User: What is the target, and where does the binder sit?

Model: It is the [ribosomal protein bS18]-alanine N-acetyltransferase from Eubacterium. The site spans several strands and the loops and helices beside them. Every structure and binding outcome here is computed, not measured.

User: These are the sequences, with a 64-residue minibinder as the starting design.

Target: MENRDVEAVHQIEKECFALPWSKQSLSKEVDNPQSLFYIYEENKKILAYMGMYCIGYEGDITNVAVTAYERHKGIGRELLSKVLEEAETKGLTEFTLEVRESNKAAISLYESLGFKTEGVRKNFYDNPKENGLIMWKR

Starting binder: RRRVFYVTPEEFDELIKKEFPELVEEDPEKVKKLKKEAEKNGLVFFEVNGEPILIKLIGFNYHP

This is the structural model for those sequences.
Amino acid sequence: MENRDVEAVHQIEKECFALPWSKQSLSKEVDNPQSLFYIYEENKKILAYMGMYCIGYEGDITNVAVTAYERHKGIGRELLSKVLEEAETKGLTEFTLEVRESNKAAISLYESLGFKTEGVRKNFYDNPKENGLIMWKR
Amino acid sequence: RRRVFYVTPEEFDELIKKEFPELVEEDPEKVKKLKKEAEKNGLVFFEVNGEPILIKLIGFNYHP
């Protein structure tokens, strides 16, 4: 992700979340050497993005968003698979994320990439209030 | 050496005082900014003495 991408990523944020990250918050991550923020681009259009923080040898995946029109077309899986591969070349060896307990499609996708549920954080999510599964790829 | 924390918004100040008391003493304005960022984005990522720290809010209004 580069500074020229922030506007389009912010639009995806506004589509996907009631409380989207600001352009300022996204721009902060462009120059942060401890974060990995990646975009998925097709025909010069940004269709998805994801971000993680590097904490030792672990990647903490905190942001995954796909534009509404392109959801369920495999873009999220393709982006995540490529980003995990790239992160491994940079020395990250384990990855973690949170996901809504009810999000069976996302859980199934993460399992197909080698993630396993290792914990439950009660009421981690709000609106609606819901448990978060803590998943790890080790 | 885990530096990832899960707290409610009410627990944030106590976590900082317990785990990073030097930050409260030396730069209380930064603590306020970190809390505001966490309440805005659901998390905050920062450094203390070159160590990466990630604090995630429990009960934040994330969307799928």
């Amino acid at each position: 992700m580069e500074n020229r991408d922030v506007e389009a990523v912010h639009q995806i944020e506004k589509e996907c979340f009631a409380l989207p990250w600001s352009k300022q918050s996204l721009s902060k991550e462009v120059d942060n050497p401890q974060s990995l923020f990646y975009i998925y681009e097709e025909n010069k259009k940004i269709l998805a993005y994801m971000g993680m923080y590097c904490i030792g040898y672990e990647g903490d995946i905190t942001n995954v968003a796909v534009t509404a029109y392109e959801r369920h077309k495999g873009i999220g899986r393709e982006l995540l698979s490529k980003v995990l591969e790239e992160a491994e070349t940079k020395g990250l060896t384990e990855f973690t994320l949170e996901v809504r307990e009810s999000n069976k499609a996302a859980i199934s996708l993460y399992e197909s990439l080698g993630f396993k549920t290792e914990g439950v954080r009660k009421n981690f999510y709000d609106n609606p209030k819901e448990n978060g599964l803590i998943m790890w790829k080790r | 050496r885990r530096r990832v924390f899960y707290v409610t918004p009410e627990e944030f100040d106590e976590l900082i005082k317990k785990e990073f008391p030097e930050l409260v003493e030396e730069d209380p304005e930064k603590v306020k900014k970190l809390k505001k960022e966490a309440e805005k984005n659901g998390l905050v990522f920062f450094e203390v003495n070159g160590e990466p720290i990630l604090i995630k809010l429990i009960g934040f209004n994330y969307h799928p």

How does asparagine in place of the binder's Lys56 affect the bound state?

Model: It is predicted to be strongly destabilised. Lys56, on the binder's third strand, forms salt bridges with the target's Asp60 and Glu98 and rests against Phe124. The variant has no reliable pose, but a short, neutral amide presumably cannot satisfy that acidic pair.

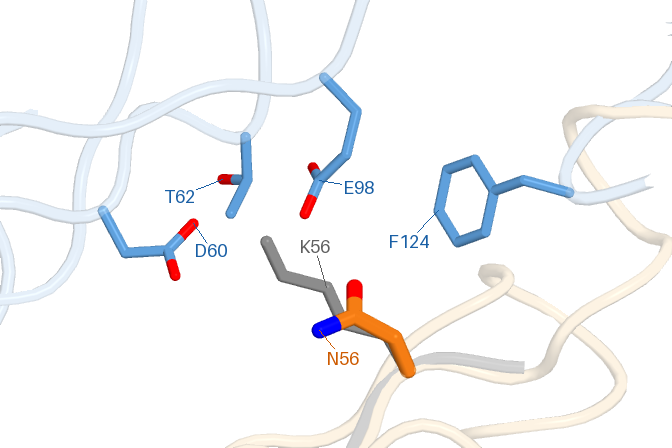
Asparagine (orange) in place of Lys56 (gray), overlaid on the parent's pose, with target residues Asp60, Glu98 and Phe124 in blue. These views use one predicted model apiece and draw its polar contacts as dashes; only those that persist from model to model count as bonds in the text.

User: Which binds more tightly, the parent sequence or a variant with tryptophan in place of His63?

Model: The parent is predicted to, by a wide margin. His63, in the binder's C-terminal loop, touches the target's Phe17. With tryptophan the complex cannot be placed with confidence, perhaps because the double ring is too bulky.

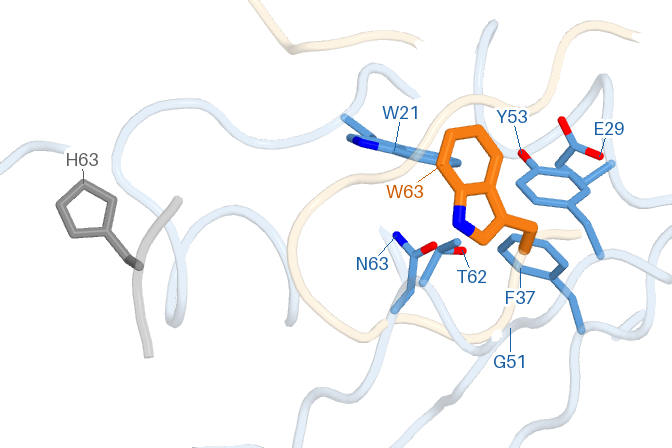
Tryptophan in place of His63, overlaid on the parent's pose, with target residues including Trp21, Tyr53 and Thr62.

User: Does isoleucine in place of Glu47 improve affinity?

Model: No, predicted affinity drops sharply. Glu47, on the binder's second strand, lies against the target's Gln34 and hydrogen bonds to it. No dependable pose emerges for isoleucine, whose side chain cannot make that bond.

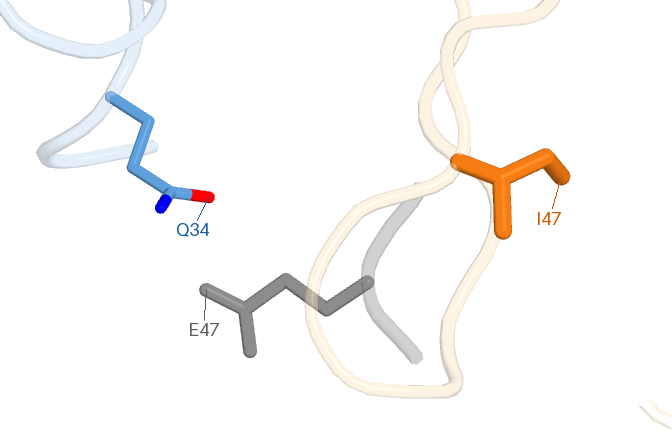
Isoleucine in place of Glu47, overlaid on the parent's pose, with the target's Gln34.

User: Is complex formation favoured or disfavoured by histidine in place of Tyr62?

Model: Favoured, in the prediction, and this becomes the parent sequence. Both rings pack against the target's Phe124 and Tyr125, so the difference lies around them. New hydrogen bonds join binder Phe60 to target Phe124 through their backbones, binder Asn61 to target Arg100, and binder His63 to the backbone of target Leu19. Binder Asn41 loses a backbone bond to target Trp21. The smaller ring may let the loop settle more closely.

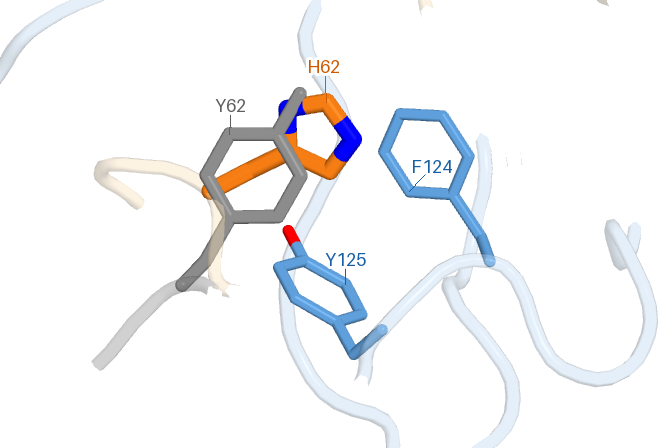
Histidine in place of Tyr62, with the target's Phe124 and Tyr125.

User: Keep or cut glutamate in place of Phe45?

Model: Cut; modelled binding is far worse. Phe45, on the binder's second strand, covers the target's Gln34, Tyr53 and Ile55. Glutamate still touches Gln34 and Tyr53 and adds a hydrogen bond to target Asn32, but loses Ile55. A charge is probably a poor trade for a ring on this largely greasy patch.

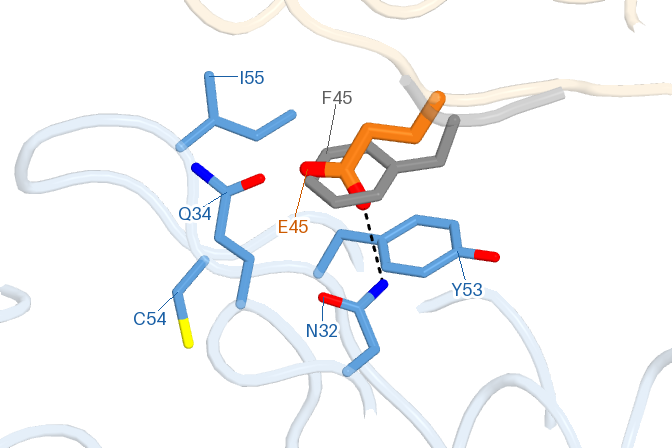
Glutamate in place of Phe45, with the target's Asn32, Gln34, Tyr53 and Ile55.

User: Now that the parent carries His62, what does isoleucine in place of Glu47 do to the bound state?

Model: It is again predicted to be severely destabilised. The parent's Glu47 still hydrogen bonds to the target's Gln34, and the variant again lacks a credible pose. The repeat suggests that this position needs a polar partner for Gln34.

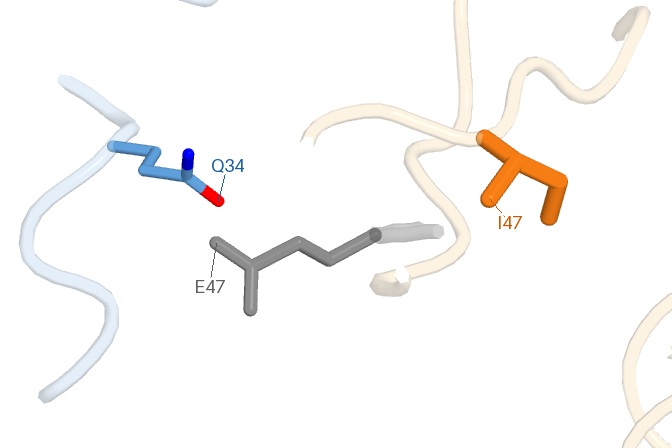
Isoleucine in place of Glu47, overlaid on the pose of the His62 parent, with the target's Gln34.

User: Compare phenylalanine in place of His62 with the parent sequence. Which binds more tightly?

Model: The parent, by far, in the models. Phenylalanine leaves the target's Phe124 and Tyr125 for Leu19, Asp126 and Asn127, and binder Phe60 loses its backbone bonds to target Phe124 and Asp126. Tyrosine and histidine both stay put, so a polar group on the ring may help position this loop.

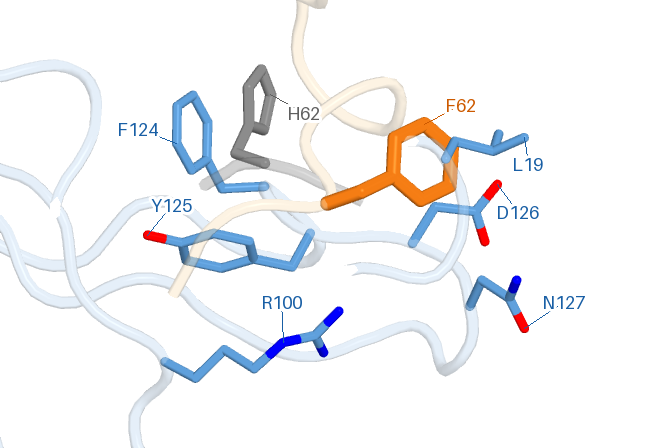
Phenylalanine in place of His62, with the target's Leu19, Phe124, Tyr125, Asp126 and Asn127.

User: Does affinity rise with arginine in place of Leu57?

Model: No, it is predicted to fall steeply. Leu57, on the binder's third strand, only grazes the target's Phe124, and the variant has no trustworthy pose. Contacts do not explain this, though a charge here might disturb the binder's own packing.

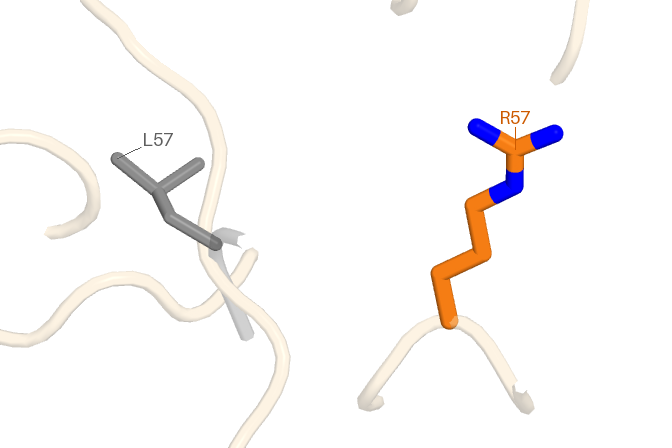
Arginine in place of Leu57, overlaid on the parent's pose, with no target residue close enough to draw.

User: Does valine in place of Pro64 favour complex formation?

Model: Yes, it is predicted to, and the parent sequence takes on this substitution. Proline, at the binder's C-terminus, packs on the target's Asn63 and Val64 and makes a backbone hydrogen bond to Tyr125. Valine keeps all that and also reaches target Ile61 and Thr62. The wider hydrophobic contact seems to outweigh a lost backbone bond between binder His63 and target Val64.

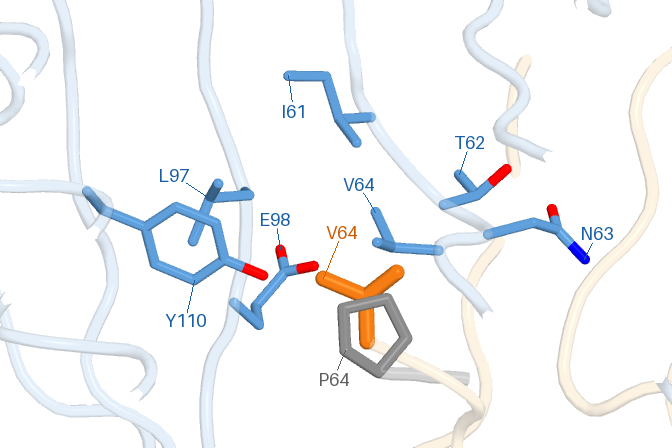
Valine in place of Pro64, with the target's Ile61, Thr62, Asn63 and Val64.

User: What is the call on leucine in place of Phe45?

Model: Indifferent; computed binding is about level, and the parent keeps Phe45. Leucine holds on to the target's Tyr53 but gives up Gln34 and Ile55. Meanwhile binder His63 picks up target Trp21 and binder Val64 picks up target Leu97, which may offset the smaller footprint.

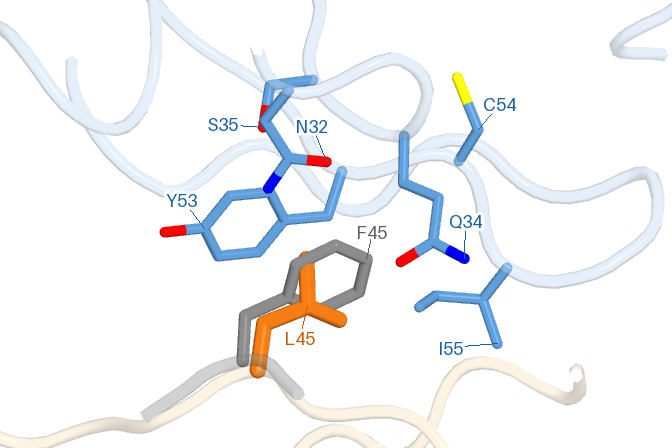
Leucine in place of Phe45, with the target's Gln34, Tyr53 and Ile55.

User: How does the bound state respond to glutamate in place of His63?

Model: The prediction has it greatly destabilised. In this parent, His63 hydrogen bonds to the target's Glu13 and the backbone of Leu19, and packs on Phe17 and Pro20. Glutamate retains only Phe17. It cannot ordinarily donate a hydrogen bond from its side chain, and Glu13 probably repels it.

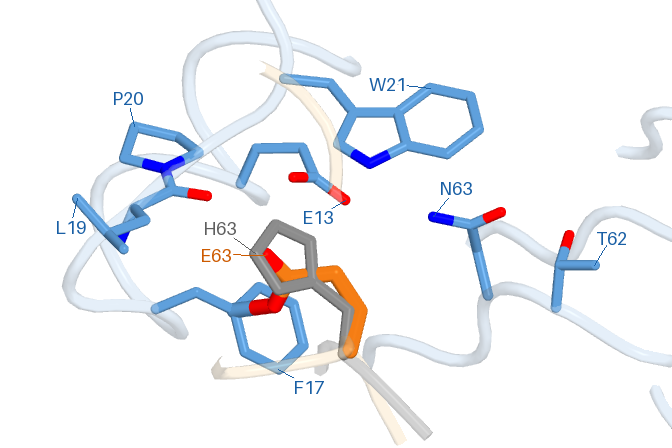
Glutamate in place of His63, with the target's Glu13, Phe17, Leu19 and Pro20.

User: Which holds the target more tightly, the parent or a variant with leucine in place of Tyr6?

Model: Neither; their predicted binding looks equivalent, and Tyr6 stays. From the binder's first strand, it hydrogen bonds to the target's Glu98 and packs on Glu98, Arg121 and Phe124. Leucine loses Glu98 but keeps the other two, suggesting that the hydroxyl is dispensable while that packing remains.

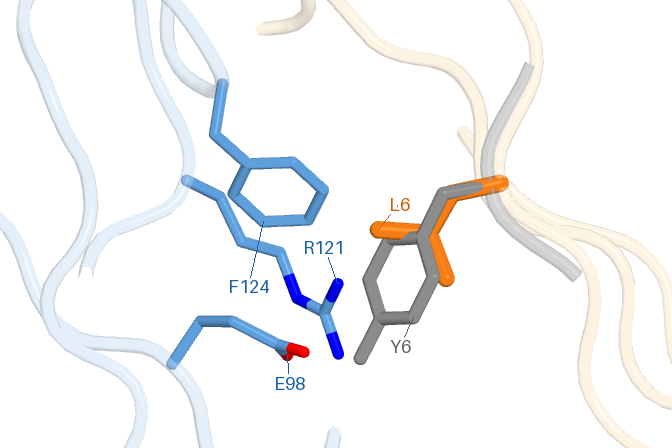
Leucine in place of Tyr6, with the target's Glu98, Arg121 and Phe124.

User: Is affinity any better with tryptophan in place of Asn41?

Model: No, modelled affinity drops. Asn41, on the binder's third helix, lies against the target's Trp21 and hydrogen bonds to Ser25. Tryptophan touches Trp21 and Ser22 but forfeits that bond. Binder Lys40 also loses its bond to Ser22, and binder Leu43 its contact with Trp21, so the large ring may crowd out its neighbours.

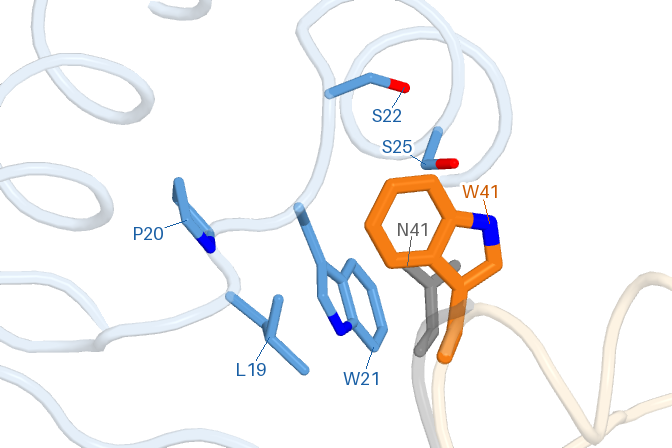
Tryptophan in place of Asn41, with the target's Trp21, Ser22 and Ser25.

User: Is the complex favoured or disfavoured by leucine in place of Phe60?

Model: Disfavoured, according to the prediction. Phe60, in the binder's C-terminal loop, packs on the target's Leu19 while its backbone bonds to Phe124 and Asp126. Leucine keeps only the Asp126 bond, and binder His63 loses its hold on target Leu19 and Pro20. The ring plausibly braces the loop so that its backbone lines up with the target's.

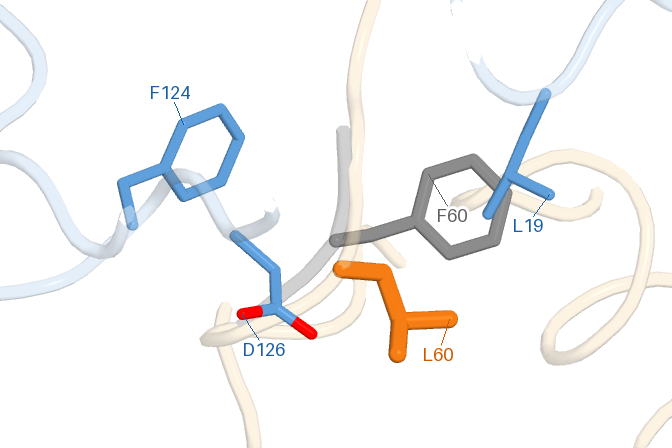
Leucine in place of Phe60, with the target's Leu19, Phe124 and Asp126.

User: Keep or cut phenylalanine in place of Leu57?

Model: Keep; predicted binding improves, making this the parent sequence. Like leucine, it merely brushes the target's Phe124. Binder His63 regains its backbone bond to target Val64, but other contacts go, including binder Ile58 with target Arg121, and binder Glu37 ends up near the like-charged target Glu29. The contacts give no clear explanation. Given the arginine result, a hydrophobic residue here may support the binder's own fold.

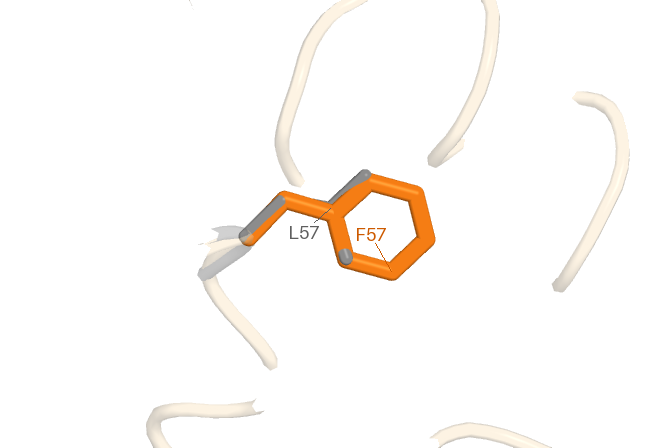
Phenylalanine in place of Leu57, with no target residue close enough to draw.

User: With Phe57 present, how does leucine in place of Phe60 affect the bound state?

Model: It is predicted to be destabilised, this time heavily. Leucine loses the packing on the target's Leu19 and both backbone bonds, barely reaching Phe124 and Asp126. Binder Asn61 also loses its bond to target Arg100. That again fits the idea that the ring braces the loop.

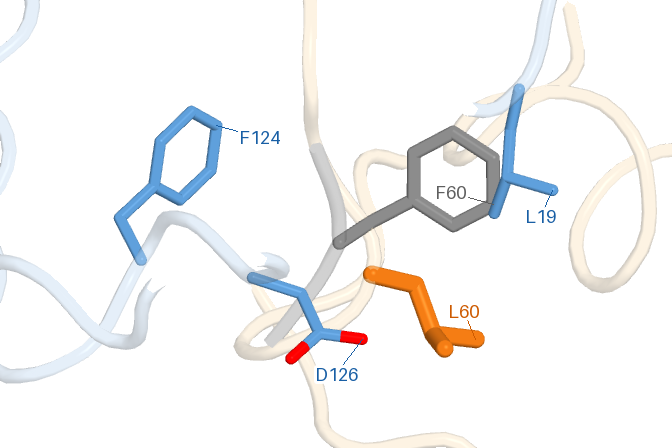
Leucine in place of Phe60 in the Phe57 parent, with the target's Leu19, Phe124 and Asp126.

User: Between the parent and threonine in place of His63, which binds more tightly?

Model: The parent is predicted to bind much more tightly. Threonine only skims the surface, losing histidine's hydrogen bonds to the target's Glu13, Leu19 and Val64 and its packing on Phe17 and Pro20. Binder His62 takes up Glu13 and Phe17, apparently without compensating. Taken with tryptophan and glutamate, this suggests that the spot needs histidine's combination of size and hydrogen bonding.

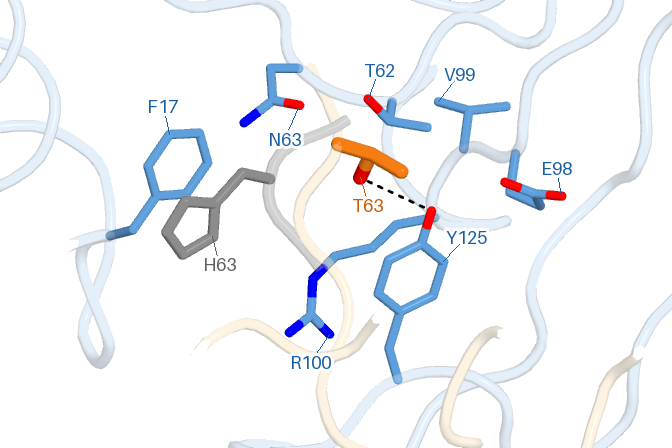
Threonine in place of His63, with target residues including Phe17, Glu98, Val99 and Tyr125.

User: In this parent, does leucine in place of Phe45 improve affinity?

Model: No, computed affinity falls a long way. Leucine again keeps only the target's Tyr53, losing Gln34 and Ile55. This time nothing is gained elsewhere, and binder His63 loses its backbone bond to target Val64, while binder Val64 loses target Ile61. The earlier tolerance may have depended on compensation that is absent here.

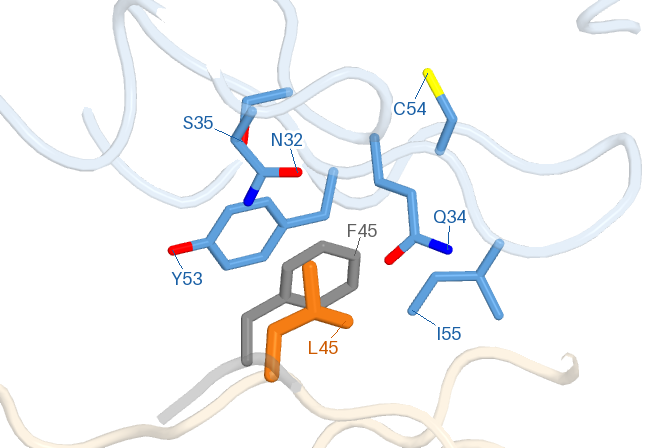
Leucine in place of Phe45 in the Phe57 parent, with the target's Gln34, Tyr53 and Ile55.

User: Is complex formation favoured by arginine in place of Lys56?

Model: No, it is strongly disfavoured in the model. Arginine keeps the salt bridge to the target's Glu98 and the contact with Phe124, and touches Thr62, but no longer pairs with Asp60. Binder Val64 also loses its backbone bond to target Tyr125. Asparagine lacks the charge and arginine has a bulkier tip, so both charge and shape appear to matter.

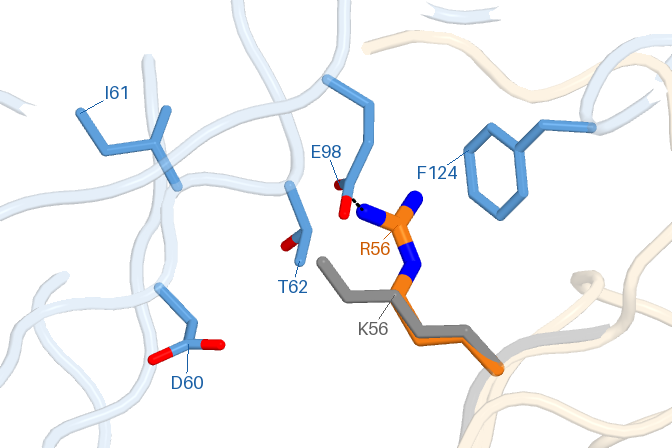
Arginine in place of Lys56, with the target's Asp60, Thr62, Glu98 and Phe124.

User: Which design comes out best overall?

Model: The one with phenylalanine in place of Leu57, histidine in place of Tyr62 and valine in place of Pro64. It is predicted to bind far better than the starting design, with a confidently modelled interface.

Final binder: RRRVFYVTPEEFDELIKKEFPELVEEDPEKVKKLKKEAEKNGLVFFEVNGEPILIKFIGFNHHV

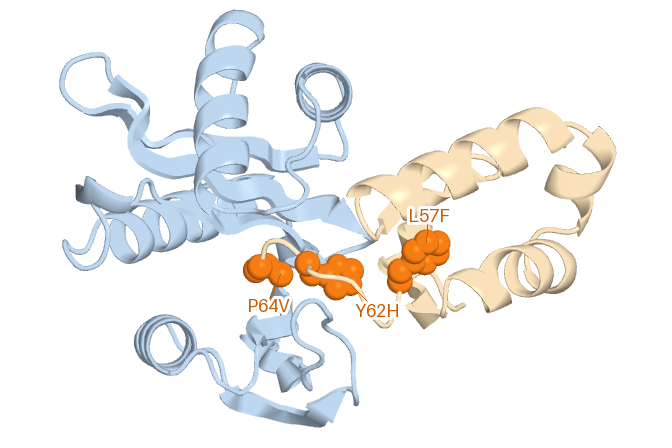
The final complex, with the target in pale blue, the binder in pale orange and the substituted Phe57, His62 and Val64 side chains as orange spheres.

User: So what does this target want from a binder?

Model: The predictions favour a C-terminal loop whose backbone, at binder Gly59 and Phe60, pairs with the target's Asn123, Phe124 and Asp126. That loop does best with an aromatic ring at 60 against target Leu19, a small polar ring at 62 against Phe124 and Tyr125, histidine at 63 by Glu13 and Phe17, and valine at 64 reaching Ile61 and Thr62.

On the binder's strands, they favour lysine at 56 bridging the target's Asp60 and Glu98, phenylalanine at 45 over Tyr53 and Ile55, and glutamate at 47 bonding to Gln34. Binder position 57 prefers a large hydrophobic residue despite scant target contact, position 6 accepts tyrosine or leucine, and position 41 suits a small amide bonding to target Ser25.

They argue against charge at binder positions 45 and 57, isoleucine at 47, tryptophan at 41 and every replacement tried for His63. Even conservative substitutions call for care: arginine at 56, phenylalanine at 62 and leucine at 60 all weaken predicted binding, and leucine at 45 is tolerated in one parent but costly in another.